The target is a PqqD family protein from Clostridium.

Target sequence: MNLCVNESIIWYQNDDEIIITGIDDEKLFKLNPISSEIFTLIIADDNYDTIIDKLCLKYGKNNKDIIINDVNEFIDDMKLLKVFKE

Starting minibinder sequence: QETIDEIIERRFGEIPDSNAKLLKKLPKEEQNKVLKRVSEMIDEGASPEEIRQYQIDAVEAYLAAQNQ

Folding the sequences together gives this model.
Amino acid sequence: MNLCVNESIIWYQNDDEIIITGIDDEKLFKLNPISSEIFTLIIADDNYDTIIDKLCLKYGKNNKDIIINDVNEFIDDMKLLKVFKE
Amino acid sequence: QETIDEIIERRFGEIPDSNAKLLKKLPKEEQNKVLKRVSEMIDEGASPEEIRQYQIDAVEAYLAAQNQ
Repeated sequence: MNLCVNESIIWYQNDDEIIITGIDDEKLFKLNPISSEIFTLIIADDNYDTIIDKLCLKYGKNNKDIIINDVNEFIDDMKLLKVFKE
Repeated sequence: QETIDEIIERRFGEIPDSNAKLLKKLPKEEQNKVLKRVSEMIDEGASPEEIRQYQIDAVEAYLAAQNQ
């Protein structure tokens, strides 16, 4: 996907742990595990369908609708927090 | 409609005593080094006070080196 991280955002990834700064002036934030997996796939520039397929392979194809909803919600959340560009 | 704070609670875990404002004084490469060390300190069980003090010390050391 062609989602871009805002220039004001700095992140660090160690294994499956992602720490983000720039959301507010005072705090560092650590993405939860599921959100970290989604973030990792997005910044690897995988297309949307590939991201969904990879998550379905890991968590079960019977969860596809739930996975789609969470990925879409995650993208909207990151845009609202200004982590991703609109 | 979900608030910003509710989204943060749902998507993130807390990192105690962080100071993002101080880190903004550093170039991006140096911020990444500090975040790497903070991540290691959390895994090692460092106290919130130790994590905050490391961030202050790292920023001050970088700025002092720039004045030489």

All structures and outcomes described here are computed predictions, and none has been checked by experiment.

## Variant 1: I15K

The mutation I15K makes the starting design a poorer predicted binder. I15 lies on the binder's strand and rests against target residues L28, F29 and K30. With lysine, no reliable complex emerges, perhaps because a positive charge suits neither the hydrophobic residues nor the neighbouring K30.

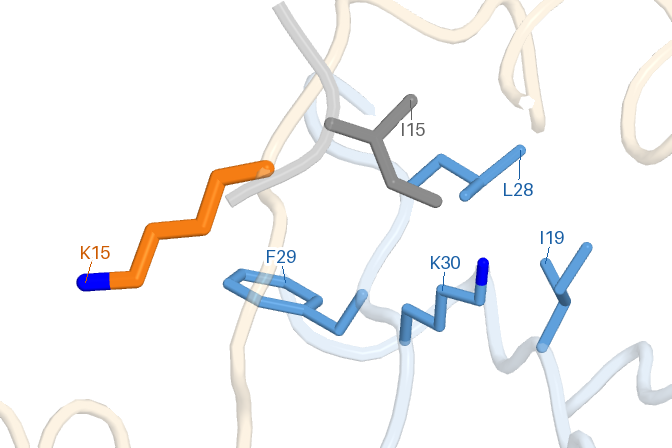
I15K beside target residues I19, L28, F29 and K30, with the old side chain in gray, the new one in orange and the target's residues in blue. Dashes in these pictures mark polar contacts in a single prediction; some don't hold up in repeat predictions, and the text doesn't count them.

## Variant 2: Q31R

Q31R, in the binder's third helix, also gives a poorer predicted binder than the start. The glutamine lies against the target's I10, whereas the arginine variant cannot be placed with confidence. A longer, charged side chain may be hard to accommodate beside this nonpolar residue.

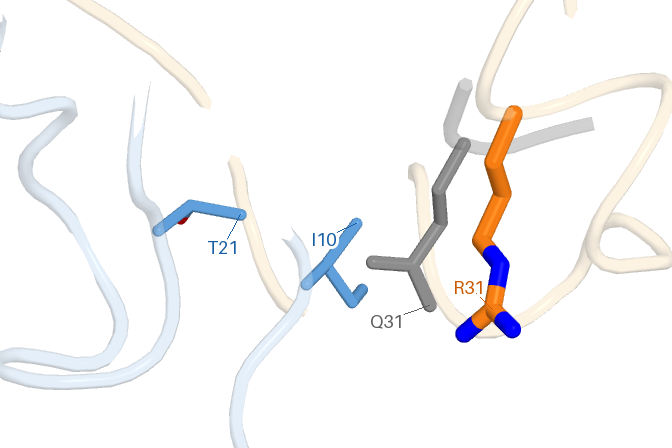
Q31R with target residues I10 and T21.

## Variant 3: F12K

With F12K on the strand, the design is a poorer predicted binder. The phenylalanine contacts a largely hydrophobic patch formed by the target's I23, F29, K30, L31, M78 and L81. Lysine leaves the binding mode uncertain, plausibly because burying its charge there is costly.

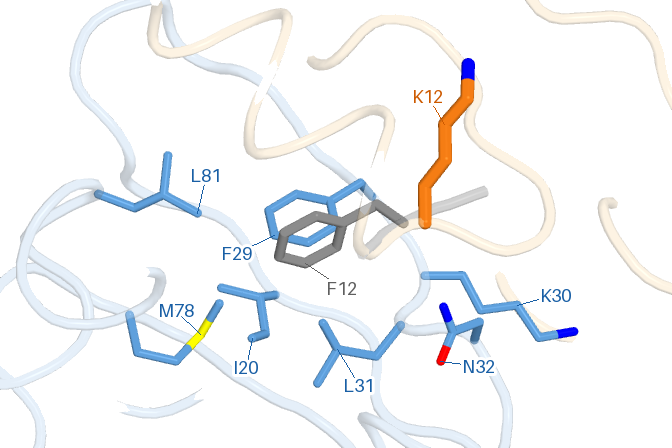
F12K among target residues including F29, L31, M78 and L81.

## Variant 4: S18Q

The loop mutation S18Q yields a poorer predicted binder. The serine sits against the target's K27 and L28 and hydrogen bonds to the backbone of L28. The variant has no dependable pose, and glutamine may simply be too long to make that close-range bond.

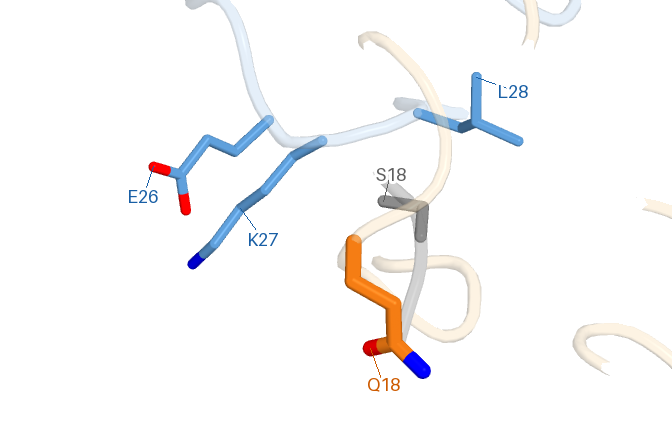
S18Q next to target residues E26, K27 and L28.

## Variant 5: R10Y

R10Y, in the first helix, is a poorer predicted binder than the starting design. The arginine forms salt bridges with the target's E73 and D77, along with a backbone hydrogen bond to N32. Tyrosine offers this acidic surface no positive charge, which may be why the modelled complex becomes uncertain.

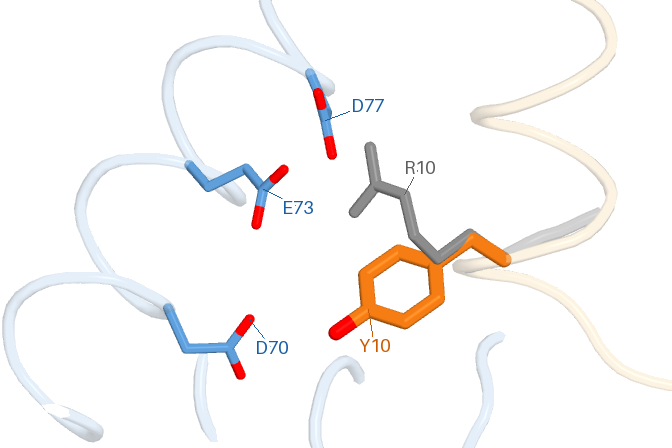
R10Y with target residues D70, E73 and D77.

## Variant 6: I7Y

A poorer predicted binder also results from I7Y. In the first helix, the binder's I7 leans on D77 and L81 of the target. No convincing arrangement is found with tyrosine, suggesting that its ring is too bulky for the space between the helices.

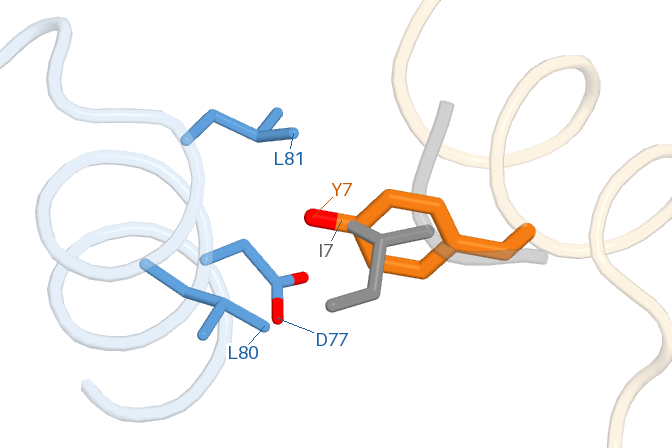
I7Y alongside target residues D77, L80 and L81.

## Variant 7: F12N

F12N is about as good a predicted binder as the start, which remains the best design so far. Asparagine gives up the hydrophobic patch and touches the target's N32 instead, while the binder's G13 loses its backbone hydrogen bond with K30. Elsewhere, binder I4 meets the target's K27, and binder D5 forms a salt bridge with it. These gains may offset the losses, and the aromatic ring appears dispensable.

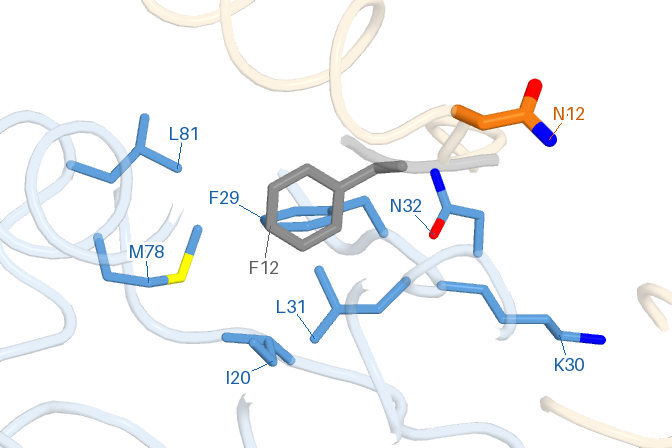
F12N with target residues including F29, K30, L31 and N32.

## Variant 8: F12M

F12M produces a far better predicted binder and becomes the best design so far. Methionine keeps the contacts with the target's I23, F29 and L31 but not those with K30, M78 and L81. The binder's I8 now reaches I23, and its E14 forms a salt bridge with the target's K27. A flexible hydrophobic side chain may fill the patch while letting its neighbours settle more favourably than a rigid ring does.

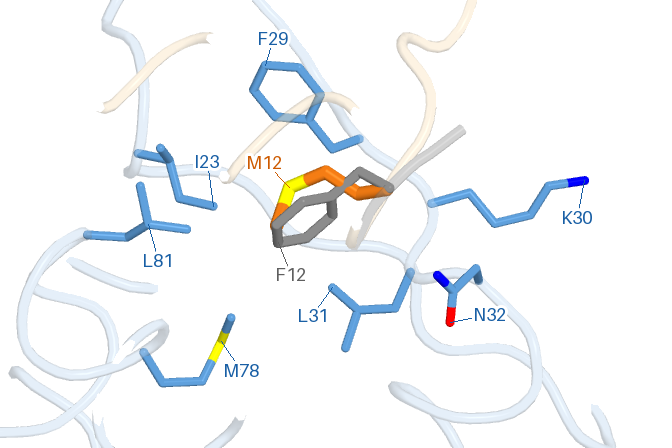
F12M among target residues including I23, F29, L31 and M78.

## Variant 9: P16S

Adding P16S to the F12M design gives a better predicted binder, and both mutations are carried forward. Proline makes no lasting contact from this strand position, whereas serine pairs backbone to backbone with the target's L28. The likely reason is that proline lacks an amide hydrogen and restricts the strand's shape.

Nearby, binder D17 gains a salt bridge with target K27, and binder S18 trades its hydrogen bond to L28 for one to T21. The binder's A20 loses its contacts with E26 and K27.

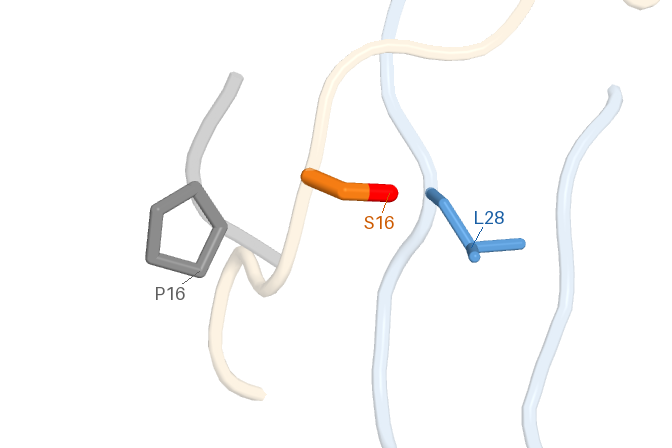
P16S beside target residue L28.

## Variant 10: S16F

S16F is neither a better nor a poorer predicted binder than the best design so far, so serine stays. Phenylalanine preserves the backbone bond with the target's L28 and also rests against that residue, but binder I8 and M12 lose touch with target L81 and I23, respectively. This fits the idea that serine's benefit comes from its backbone.

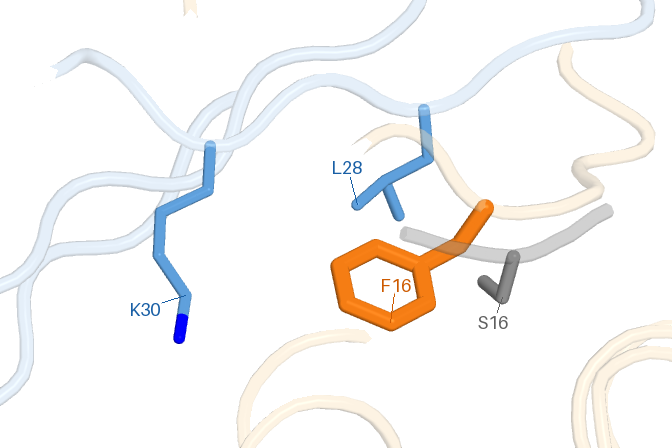
S16F with target residues L28 and K30.

## Variant 11: S16W

At the same position, S16W makes a far poorer predicted binder. Tryptophan retains the backbone bond and lies against the target's L28 and K30. However, binder E14 loses its salt bridge with target K27, bonding instead to the K30 backbone, and binder M12 parts from I23. The larger ring may displace the strand, although the contacts do not fully explain so large a decline.

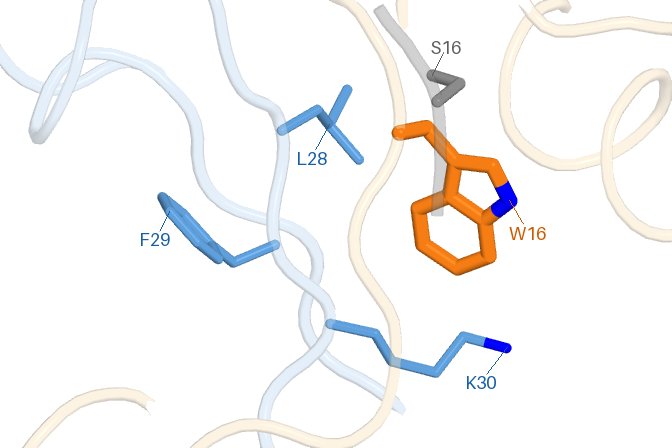
S16W with target residues L28, F29 and K30.

## Variant 12: Q31E

Q31E leaves the design a much poorer predicted binder. Glutamate is nearly the same size as the glutamine that contacts the target's I10, yet the complex is no longer modelled reliably. Together with Q31R, this suggests that the site tolerates neither charge.

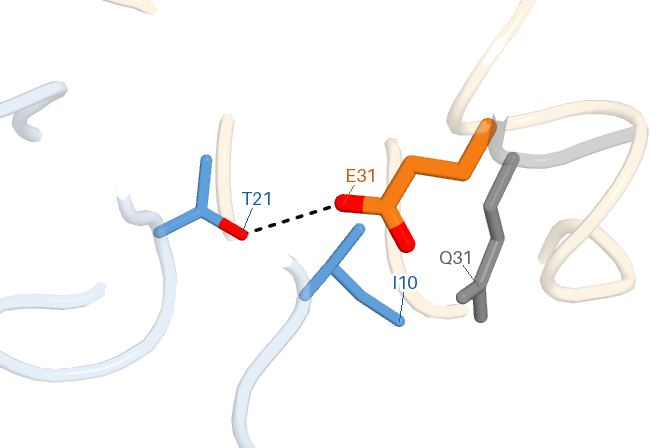
Q31E near target residues I10 and T21.

## Variant 13: R10I

The R10I variant is a far poorer predicted binder than the best design so far. Isoleucine cannot reproduce the arginine's salt bridges with the target's E73 and D77, and the variant's placement is uncertain. As with tyrosine, the missing positive charge is the probable cause.

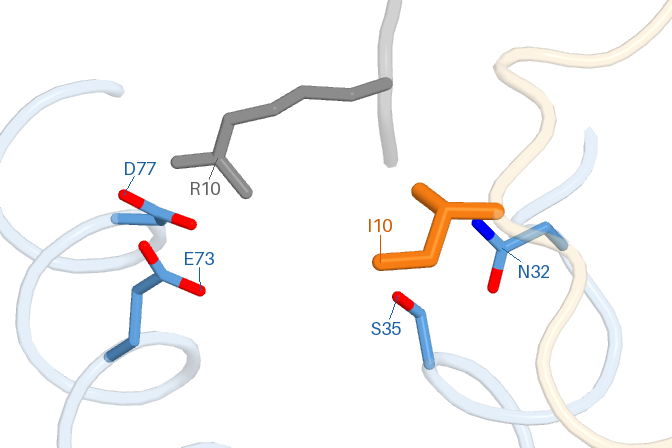
R10I, superimposed on the earlier design's pose, with target residues N32, S35, E73 and D77.

## Variant 14: K24E

K24E, in the second helix, gives a comparable predicted binder and is not retained. Lysine hydrogen bonds to the backbone of the target's S8 and forms a salt bridge with D25, whereas glutamate only grazes S8 and I10. Those polar contacts seem to contribute little, perhaps because water competes for them.

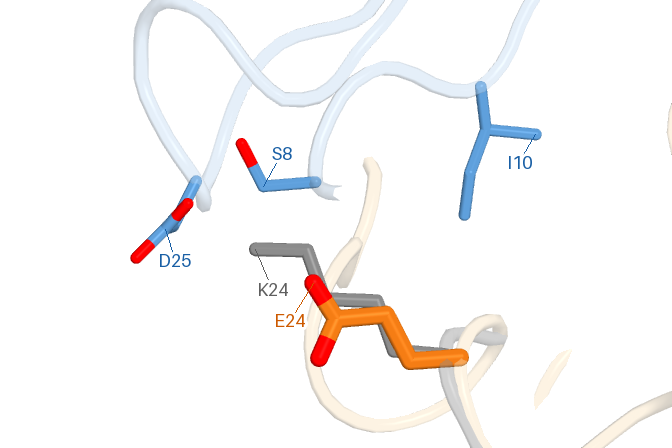
K24E with target residues S8, I10 and D25.

## Variant 15: L23F

L23F, also in the second helix, results in a much poorer predicted binder. The leucine makes a hydrophobic contact with the target's I10. Phenylalanine is also nonpolar, but yields no trustworthy pose, so its larger, flatter shape may not fit.

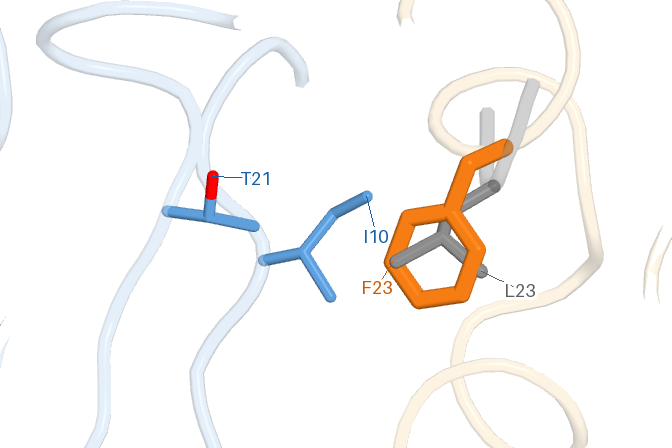
L23F, overlaid on the earlier design's pose, with target residues I10 and T21.

## Variant 16: L23A

With L23A, the design is again a far poorer predicted binder. Alanine has no persistent contact with the target's I10, and the binder's D17 and S18 lose their respective bonds to K27 and T21. New hydrogen bonds, including one from binder D43 to target N14, do not compensate. Leucine's bulk may therefore also help position the preceding loop.

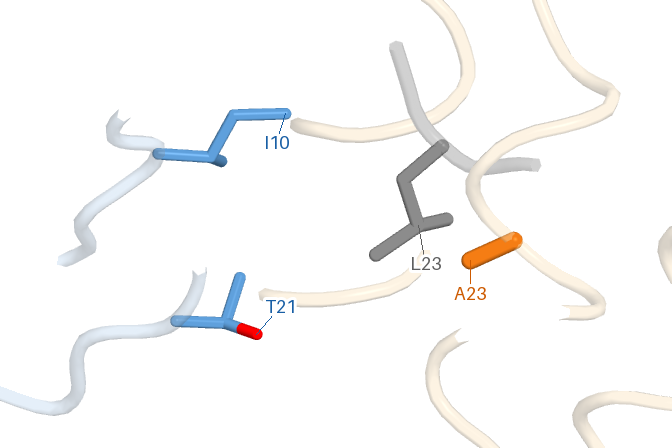
L23A beside target residues I10 and T21.

## Variant 17: L23E

L23E likewise makes a far poorer predicted binder. It puts a carboxylate where leucine meets the target's I10, and no well-defined complex is obtained. Taken together, the mutations here suggest a need for both hydrophobicity and a leucine-like size.

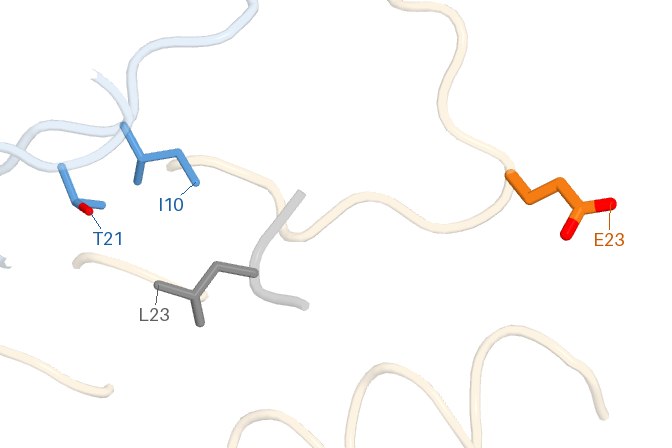
L23E, placed on the earlier design's pose, with target residues I10 and T21.

## Variant 18: D17P

D17P, at the end of the strand, gives a far better predicted binder and is kept. The aspartate's salt bridge with the target's K27 disappears, and proline only brushes E26 and L28, so direct contacts do not explain the gain. Proline may instead stiffen the backbone in a suitable shape where the strand turns into the loop.

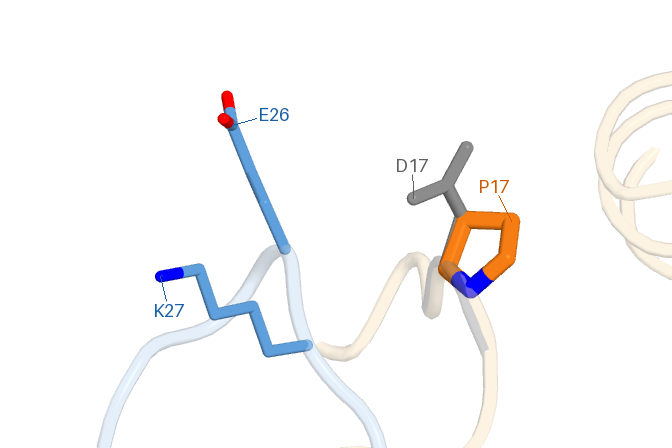
D17P next to target residues E26 and K27.

## The resulting design

The best design overall carries F12M, P16S and D17P. It is a far better predicted binder than the start, and its interface is modelled with confidence.

Final sequence: QETIDEIIERRMGEISPSNAKLLKKLPKEEQNKVLKRVSEMIDEGASPEEIRQYQIDAVEAYLAAQNQ

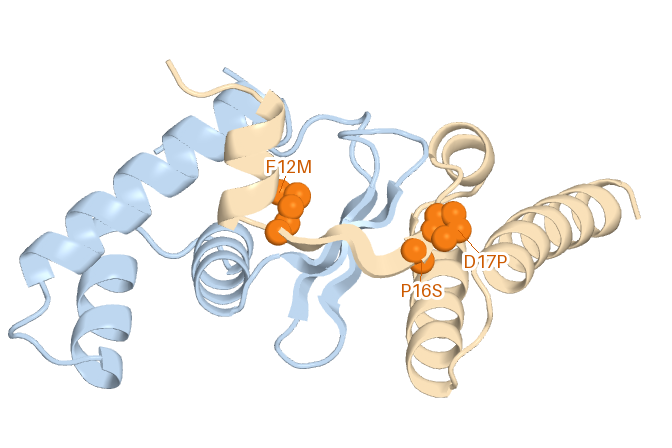
The whole final complex, with the target in pale blue, the binder in pale orange and the side chains that differ from the start as orange spheres.

## What the target wants from a binder

The predictions favour a binder strand that pairs with the target's backbone at L28 and K30 and covers the adjoining hydrophobic surface. Methionine is the best residue tried at binder position 12, and isoleucine is preferred to lysine at 15. Position 16 appears to need a backbone free to hydrogen bond, with serine or phenylalanine acceptable. Proline is favoured at 17, followed by a small serine at 18.

On one side of this strand, the target's acidic helix favours arginine at binder position 10, with a compact isoleucine at 7. The binder's R11 also forms salt bridges there, although no variant tests it. On the other side, the target's I10 is best matched by leucine at 23 and neutral glutamine at 31, while position 24 accepts either charge.

The predictions argue against lysine at binder positions 12 and 15, charge at 23 or 31, and loss of the positive charge at 10. They also disfavour proline or tryptophan at 16, larger side chains at 7 and 18, and either enlarging or shrinking the leucine at 23.